The target is a DUF2927 domain-containing protein from Paracoccaceae.

Target sequence: MIWRAIVLWLAFSNHAVAQEFLRTDVALSDDDFYNLVACAAPPGGECAKSIVRWPKDTLTIGITKMERAYLGGKKTRAEASLTRAVDEINAANSGIQLTRNDSAPDIAILFLDIPSRSQIKGSGFNVLEGTPISGAGVRVFAKDGVILKAVIIFTTGLQKRAYESAMLEEITQGLGLLTDIGGAYYESRSIFSQSSNALTKLGKQDIMALGRHYPAR

Starting minibinder sequence: MTKEEEELKKLAEKIYKERYPELMEIGNITPFLIKVRKEYEGKFSSEQIEILMGFLENLVLTPYN

Here is the predicted structure of the unmutated complex.
């Protein structure tokens, strides 16, 4: 493969330029908000990613690994934050519910002894090892539009005061709403805001998006 | 890649293809992989199981990006 082929490959990858977030300076309609977070559609535009959903109404979620660095105050905060995020998701009146179960859950949460802005190590998932992570992150695994596993990873560099917001954000994204929103308008309004880490509740449009993704019966 | 590793890779591909409906019915990759591992533990050495399961893991774990 020659230099020109590499350059064309990088230039073709829209994913490298805009994929992690889409910017807006103004309020989005509910349709545009949903399509942005669910399938990376720019406002008024087309999905850049497939829509993925869990195939069942009740999901198990649990902590499957907590390395020694988290024992004590971080563990206490992690448990409280998980409980509050589950309550928040379950109170949103969508068609999906979360139940705590630490044994092979649908959504597995790992607290790894790695610094923020490093590479994943010790996850137990070969495909995740060596991939970059910031303070916390979620990895979703899907086939044919169906989510079959989600893995949330916390790093030691994430401060305890951020646990409640990070937990809610990563769990909500683990439901298949994986695109962040750039720009100042949503910083105080949406858990999907790329630049905010202060929200501990779902915003109005976050709740709307969850209900569209998993309609209540 | 050794001949043994190629044979284990082909077996993983066969398992994935034949048991894809079972993976989708279970709806969770982790218990699926645990079930398959148990079925093959009596048939292979521990080293062979880790190679087989590594190939199978790569087939079933498709990151959504």
């Amino acid at each position: 493969m020659i230099w020109r082929a590499i350059v064309l490959w990088l230039a073709f990858s829209n994913h490298a330029v805009a994929q992690e977030f889409l910017r807006t300076d103004v309020a989005l309609s509910d349709d545009d908000f949903y399509n942005l977070v669910a399938c990376a559609a720019p406002p008024g535009g087309e999905c850049a990613k497939s829509i993925v959903r869990w195939p069942k109404d009740t999901l198990t979620i649990g902590i499957t690994k907590m390395e020694r660095a988290y024992l004590g105050g971080k563990k206490t905060r992690a448990e409280a934050s998980l409980t509050r995020a589950v309550d928040e998701i379950n109170a949103a009146n969508s068609g999906i519910q979360l139940t705590r179960n630490d044994s092979a859950p649908d959504i597995a949460i790992l607290f790894l002894d790695i610094p923020s802005r490093s590479q994943i190590k010790g996850s137990g998932f070969n495909v995740l090892e060596g991939t970059p992570i910031s303070g916390a992150g979620v990895r979703v695994f899907a086939k044919d539009g169906v989510i079959l596993k989600a893995v949330i990873i916390f790093t030691t560099g994430l401060q305890k005061r951020a646990y409640e917001s990070a937990m809610l954000e990563e769990i909500t994204q683990g439901l298949g709403l994986l695109t962040d929103i750039g720009g100042a308008y949503y910083e105080s309004r949406s858990i999907f805001s790329q630049s905010s880490n202060a929200l501990t509740k779902l915003g109005k449009q976050d709740i709307m998006a969850l209900g569209r993704h998993y309609p209540a019966r | 890649m050794t001949k043994e590793e190629e044979e284990l890779k082909k077996l993983a591909e066969k398992i994935y293809k034949e048991r894809y409906p079972e993976l989708m019915e279970i709806g969770n990759i982790t218990p699926f992989l645990i079930k398959v591992r148990k079925e093959y533990e009596g048939k292979f050495s521990s080293e062979q199981i880790e190679i087989l399961m590594g190939f199978l893991e790569n087939l079933v774990l498709t990151p959504y990006n």

All structures and binding changes described here are computed predictions, not laboratory measurements.

## Step 1: positions 27 and 64

Engineered into the starting design, which is the first reference, Gly27Ile+Tyr64His is predicted to loosen binding greatly. The binder's loop residue Gly27 only grazes the target, whereas its Tyr64 lies against target Lys49, Val52, Val140 and Leu178 and hydrogen-bonds to the backbones of Ser50 and Val140. The variant cannot be placed reliably. Histidine may fill the tyrosine's site poorly, or isoleucine may strain a loop that needs glycine's flexibility.

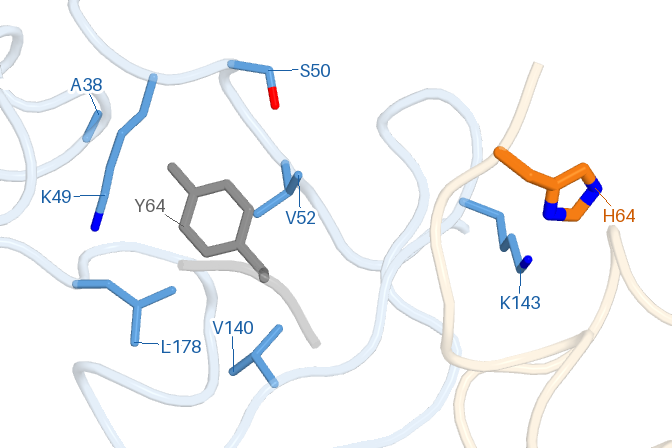
Tyr64His overlaid on the earlier pose near target Lys49, Val52, Val140 and Leu178, with the old side chain gray, the new one orange and target residues blue. Only one of the repeated predictions is pictured each time, with dashes for its possible hydrogen bonds; the text counts only contacts that most of the models share.

## Step 2: positions 20 and 29

For Tyr20Arg+Ile29Tyr, predicted affinity falls far below that of the reference. Binder Tyr20 originally rests on target Lys143 and hydrogen-bonds to Asp144, while binder Ile29 touches target Leu148 and Lys149. No dependable complex emerges after mutation. Repulsion between arginine and the target's Lys143 is plausible, as is crowding by the new tyrosine.

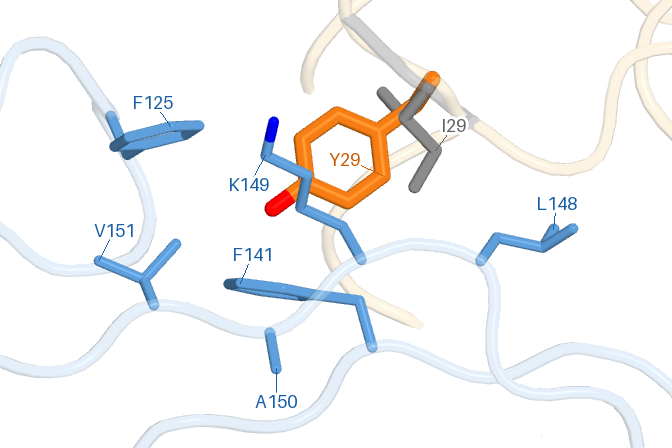
Ile29Tyr overlaid on the earlier pose near target Phe141, Leu148 and Lys149.

## Step 3: position 59

If the binder takes on Leu59Phe, its engagement with the target is expected to be severely impaired. Leu59, in the third helix, contacts target Lys143 through a backbone hydrogen bond, which phenylalanine could also make. That contact therefore does not explain why the variant lacks a credible binding mode, although the ring might disturb the binder's own packing.

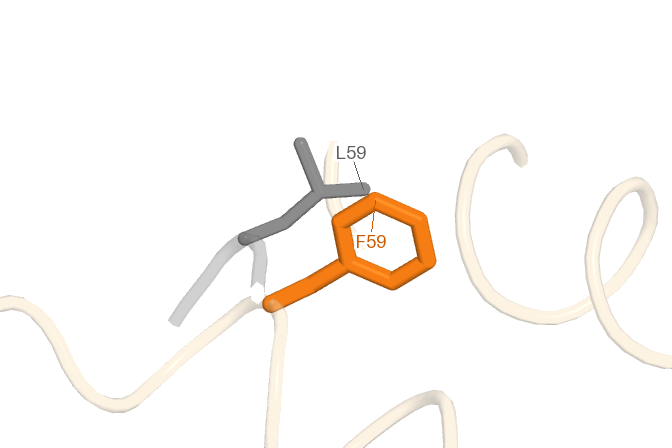
Leu59Phe, with no target residue near enough to be drawn.

## Step 4: positions 29 and 62

For this binder, Ile29Gly+Thr62Ile helps predicted binding, and the variant becomes the reference. Gly29, in the binder's second helix, gives up packing against target Leu148 and Lys149 but retains the backbone hydrogen bond to Leu148. Ile62, in the binder's terminal loop, keeps its backbone bond to target Ala142 and still leans on Lys143, though without threonine's hydrogen bond.

Elsewhere, the backbones of binder Ile26 and Gly27 gain hydrogen bonds to target Lys56, while binder Tyr16, Tyr20 and Glu57 lose hydrogen bonds to the target. Glycine may let the neighbouring loop settle differently, but neither mutation can be credited alone.

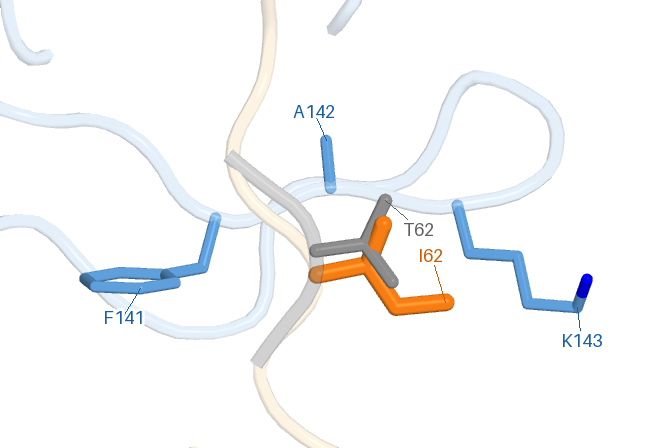
Thr62Ile beside target Phe141, Ala142 and Lys143.

## Step 5: positions 30 and 61

Computed binding strength for Thr30Tyr+Leu61Val is much lower than for the reference. Before mutation, binder Thr30 hydrogen-bonds to target Lys149, and binder Leu61 nestles against target Phe125, Phe141 and Lys149. The variant's placement is uncertain. Tyrosine may be too large for the first site, or valine too short for the second.

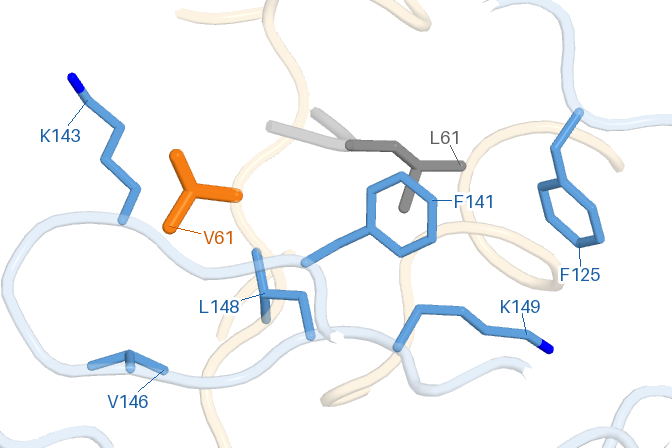
Leu61Val overlaid on the earlier pose near target Phe125, Phe141 and Lys149.

## Step 6: positions 30 and 61 again

Introduced into the reference, Thr30Asp+Leu61Phe sharply loosens modelled binding. Binder Phe61 keeps the leucine's partners, and binder Asp30 forms a salt bridge with target Lys149 in place of a hydrogen bond. Nearby, however, binder Gly27 and Asn28 lose their hydrogen bonds to target Lys56 and Pro105, respectively. An attractive charge pair may thus come at the expense of the adjoining loop.

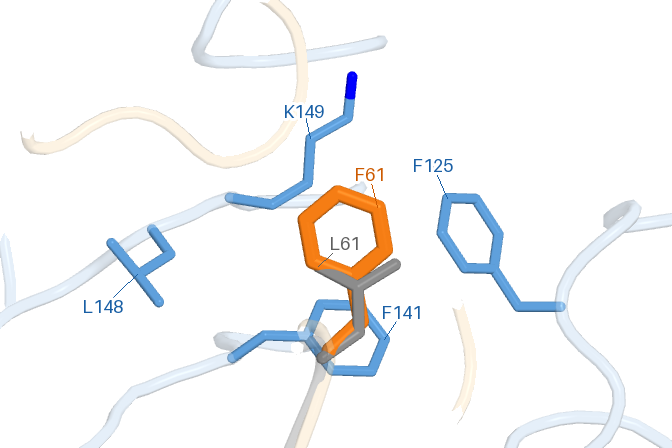
Leu61Phe among target Phe125, Phe141, Leu148 and Lys149.

## Step 7: positions 61 and 62

With Leu61Phe+Ile62Thr, predicted affinity is about the same, and the reference stands. The phenylalanine occupies the leucine's patch, while the threonine keeps the backbone bond to target Ala142 but no longer presses on Lys143. Binder Tyr20 regains its hydrogen bond to target Asp144. Tolerance of phenylalanine here suggests that Thr30Asp is the main liability in step 6.

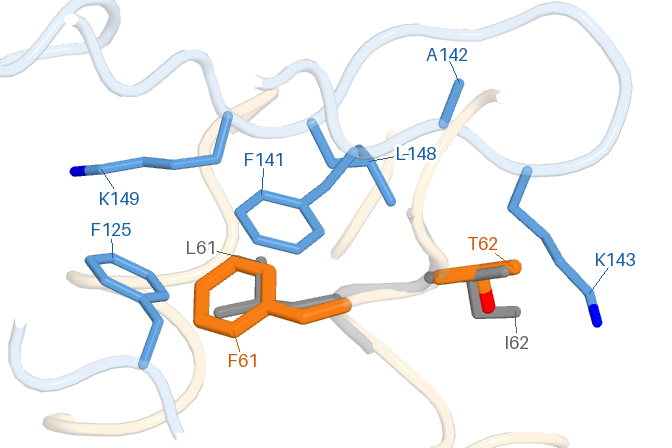
Leu61Phe+Ile62Thr near target Phe125, Phe141, Ala142 and Lys143.

## Step 8: positions 61 and 62 again

If the binder adopts Leu61Phe+Ile62Ser, its engagement is expected to be preserved, leaving the reference unchanged. The ring again meets target Phe125, Phe141 and Lys149, and serine maintains both the backbone bond to target Ala142 and the contact with Lys143. Binder position 62 appears to work largely through its main chain.

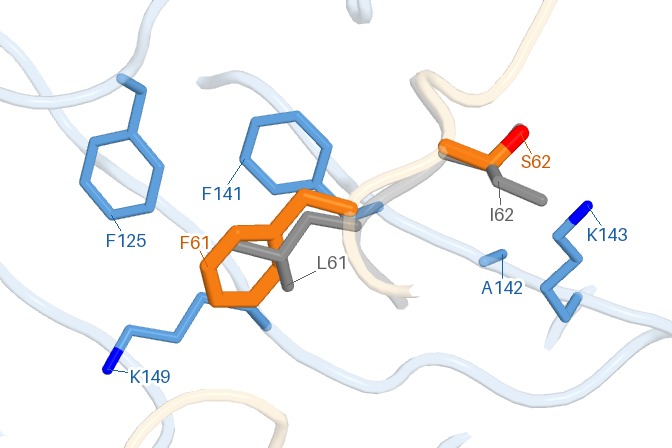
Leu61Phe+Ile62Ser near target Phe125, Phe141, Ala142 and Lys143.

## Step 9: positions 63 and 64

In this binder, Pro63Ala+Tyr64Arg strongly hinders predicted binding. The reference's Pro63 sits against target Val127 and Phe141, next to the extensively engaged binder Tyr64. The variant finds no convincing position on the target. Alanine may leave the loop too flexible, and arginine may be ill suited to a largely hydrophobic site bordered by target Lys49.

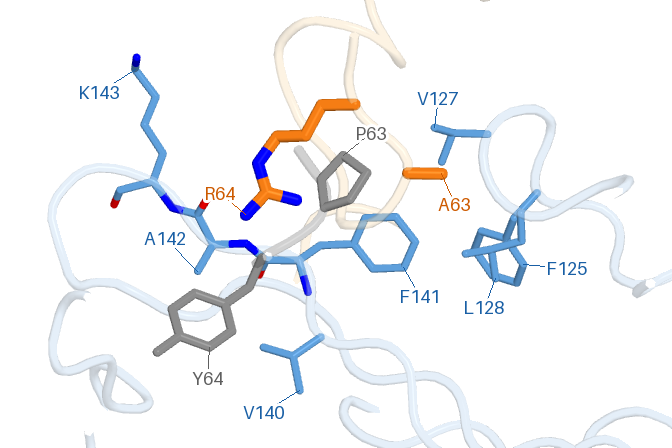
Pro63Ala+Tyr64Arg overlaid on the earlier pose near target Val127, Val140 and Phe141.

## Step 10: positions 28 and 64

Modelled binding for Asn28Asp+Tyr64Trp is far weaker than for the reference. Binder Asn28 ordinarily hydrogen-bonds to target Asp106 and the backbones of Ala104 and Pro105. Aspartate lacks the amide donor and would face a like charge, while tryptophan changes the ring's shape and removes tyrosine's hydroxyl. Either could be responsible, and the variant's complex is too uncertain to inspect.

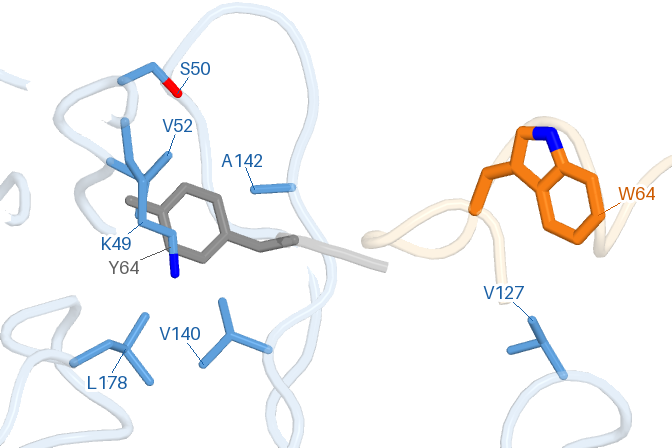
Tyr64Trp overlaid on the earlier pose near target Lys49, Ser50, Val52 and Val140.

## Step 11: positions 31 and 61

Built into the reference, Pro31Ile+Leu61Phe tightens predicted binding, and both mutations are carried forward. Binder Ile31, like the proline, only brushes target Ala104, and binder Phe61 keeps the leucine's partners. The hydrogen bond from binder Tyr20 to target Asp144 returns, but it also does so in steps 6 to 8, and other contacts are lost. The contacts thus leave the gain unexplained. Replacing proline may relax the second helix, perhaps in concert with the larger ring.

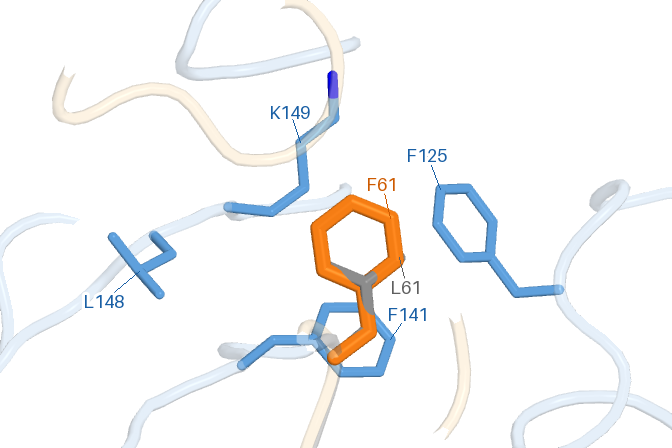
Leu61Phe beside target Phe125, Phe141, Leu148 and Lys149.

## Step 12: position 16

For Tyr16Glu, computed affinity improves, making this variant the new reference. The tyrosine, in the binder's first helix, scarcely reaches target Lys143, whereas glutamate lies against it and forms a salt bridge. Binder Tyr20 and Met24 also close onto this lysine, and the backbone of binder Leu59 hydrogen-bonds to it. The complementary charge probably helps organize the surrounding contacts.

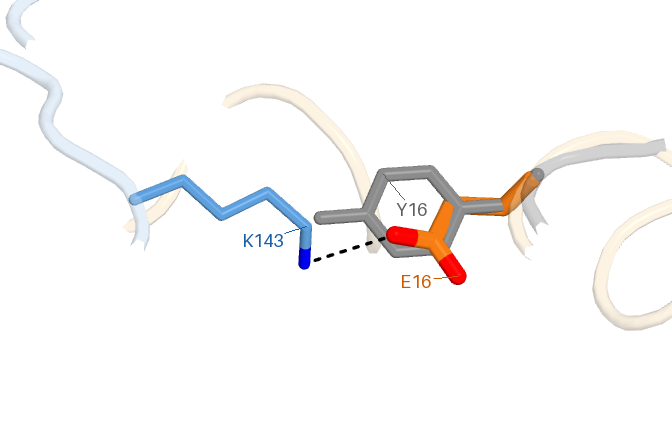
Tyr16Glu beside target Lys143.

## Step 13: position 57

If the binder takes on Glu57Phe, its predicted engagement is essentially unchanged, so the mutation is not kept. The glutamate, in the third helix, only skims target Gly124 and Phe125. The new ring rests on Phe125, but binder Glu16 loses its packing against target Lys143, and the two effects may cancel.

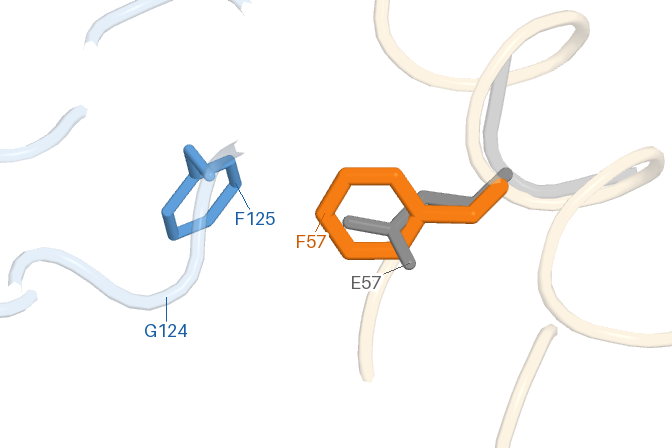
Glu57Phe beside target Gly124 and Phe125.

## Step 14: position 62

For this binder, Ile62Val is predicted to be binding-neutral, and isoleucine stays. Valine preserves the backbone bond to target Ala142 and gains packing against Lys143, which binder Glu16 loses. The result again suggests that small and medium side chains serve similarly here.

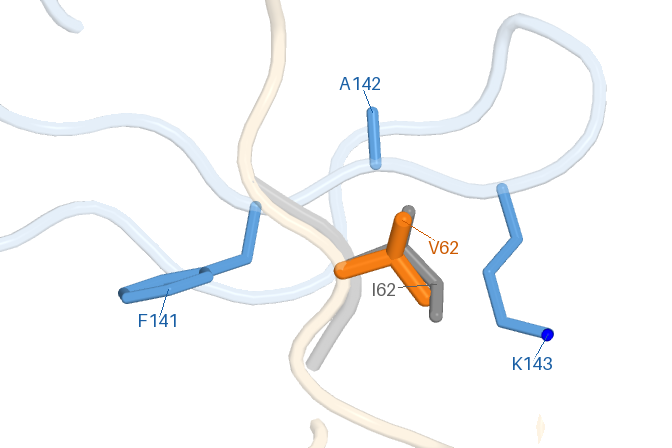
Ile62Val beside target Phe141, Ala142 and Lys143.

## Step 15: positions 29 and 62

Predicted binding strength for Gly29Val+Ile62Phe is far below that of the reference. The original residues pair with the backbones of target Leu148 and Ala142, respectively, whereas the variant has no well-defined placement. Phenylalanine may be too bulky to allow that pairing. Valine could also contribute, although the starting design accommodates the larger isoleucine at the same position.

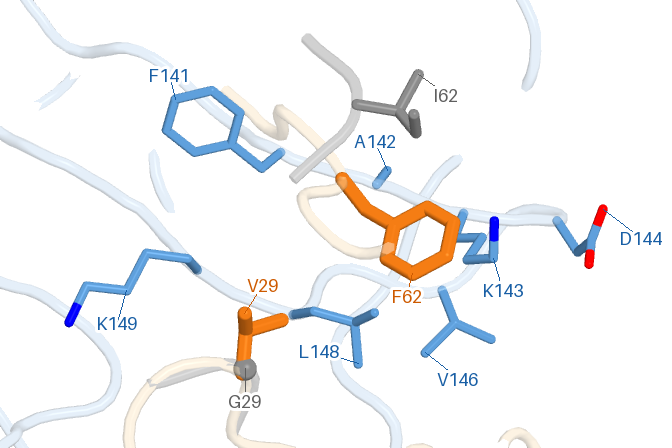
Gly29Val+Ile62Phe overlaid on the earlier pose near target Ala142, Lys143, Leu148 and Lys149.

## Step 16: positions 24 and 57

Engineered into the reference, Met24Phe+Glu57Trp loosens modelled binding. In the binder's first helix, Phe24 retains methionine's contacts with target Lys143, Val146 and Leu148, while binder Trp57 spreads onto target Phe125, Val127 and Phe141. Binder Ile26, however, loses its backbone bond to target Lys56. The larger rings may shift the fit, although the contacts offer no clear explanation.

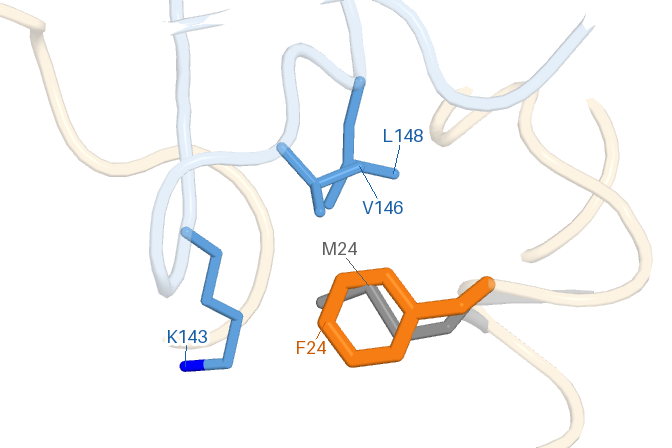
Met24Phe beside target Lys143, Val146 and Leu148.

## Step 17: position 31

With Ile31Leu, computed affinity is roughly retained, and the reference remains. Leucine makes fuller contact with target Ala104 than isoleucine does, while binder Ile26 again loses its bond to target Lys56. That loss alone is therefore unlikely to account for step 16.

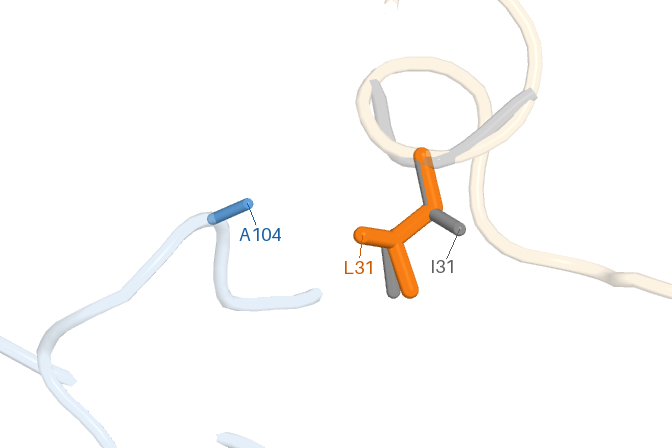
Ile31Leu beside target Ala104.

## What the target favors

The best design comes from step 12. It carries Tyr16Glu+Ile29Gly+Pro31Ile+Leu61Phe+Thr62Ile and is predicted to bind far better than the starting design, through a confidently modelled interface.

Final sequence: MTKEEEELKKLAEKIEKERYPELMEIGNGTIFLIKVRKEYEGKFSSEQIEILMGFLENLVFIPYN

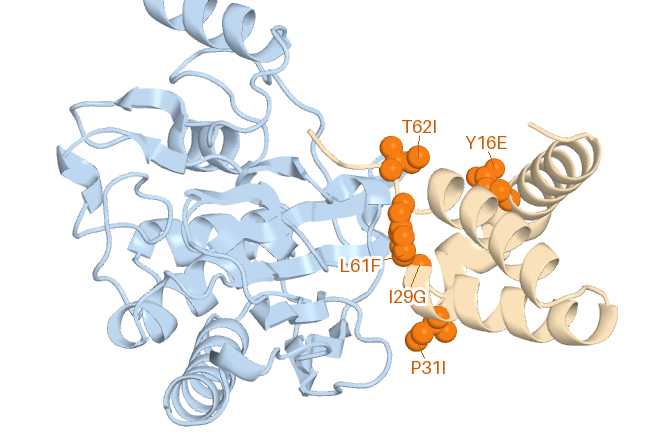
The final complex, with the target pale blue, the binder pale orange and side chains that differ from the start as orange spheres.

The predictions favor a binder that pairs with the target's backbone, joining binder positions 29, 62 and 64 to target Leu148, Ala142 and Val140, respectively. Glycine is accommodated at 29, and isoleucine, valine, threonine or serine at 62. Hydrophobic binder residues Phe61 and Pro63 cover the patch around target Phe141, Leu23 and Met24 of the binder cover target Leu148, and its Tyr64 combines packing with hydrogen bonding. The clearest single gain comes from an acidic side chain at binder position 16, facing target Lys143 alongside binder Tyr20. Neutral hydrogen-bonding residues appear to suit binder positions 28 and 30, and isoleucine or leucine suits 31.

The predictions disfavor phenylalanine at binder position 59. Less certainly, because the mutations come in pairs, they argue against replacing the binder's Gly27 or Tyr64, introducing arginine at 20 or aspartate at 28 or 30, shortening residue 61, or placing aromatic rings at 29 or 62. Extra aromatic contact at binder position 57 brings no predicted benefit.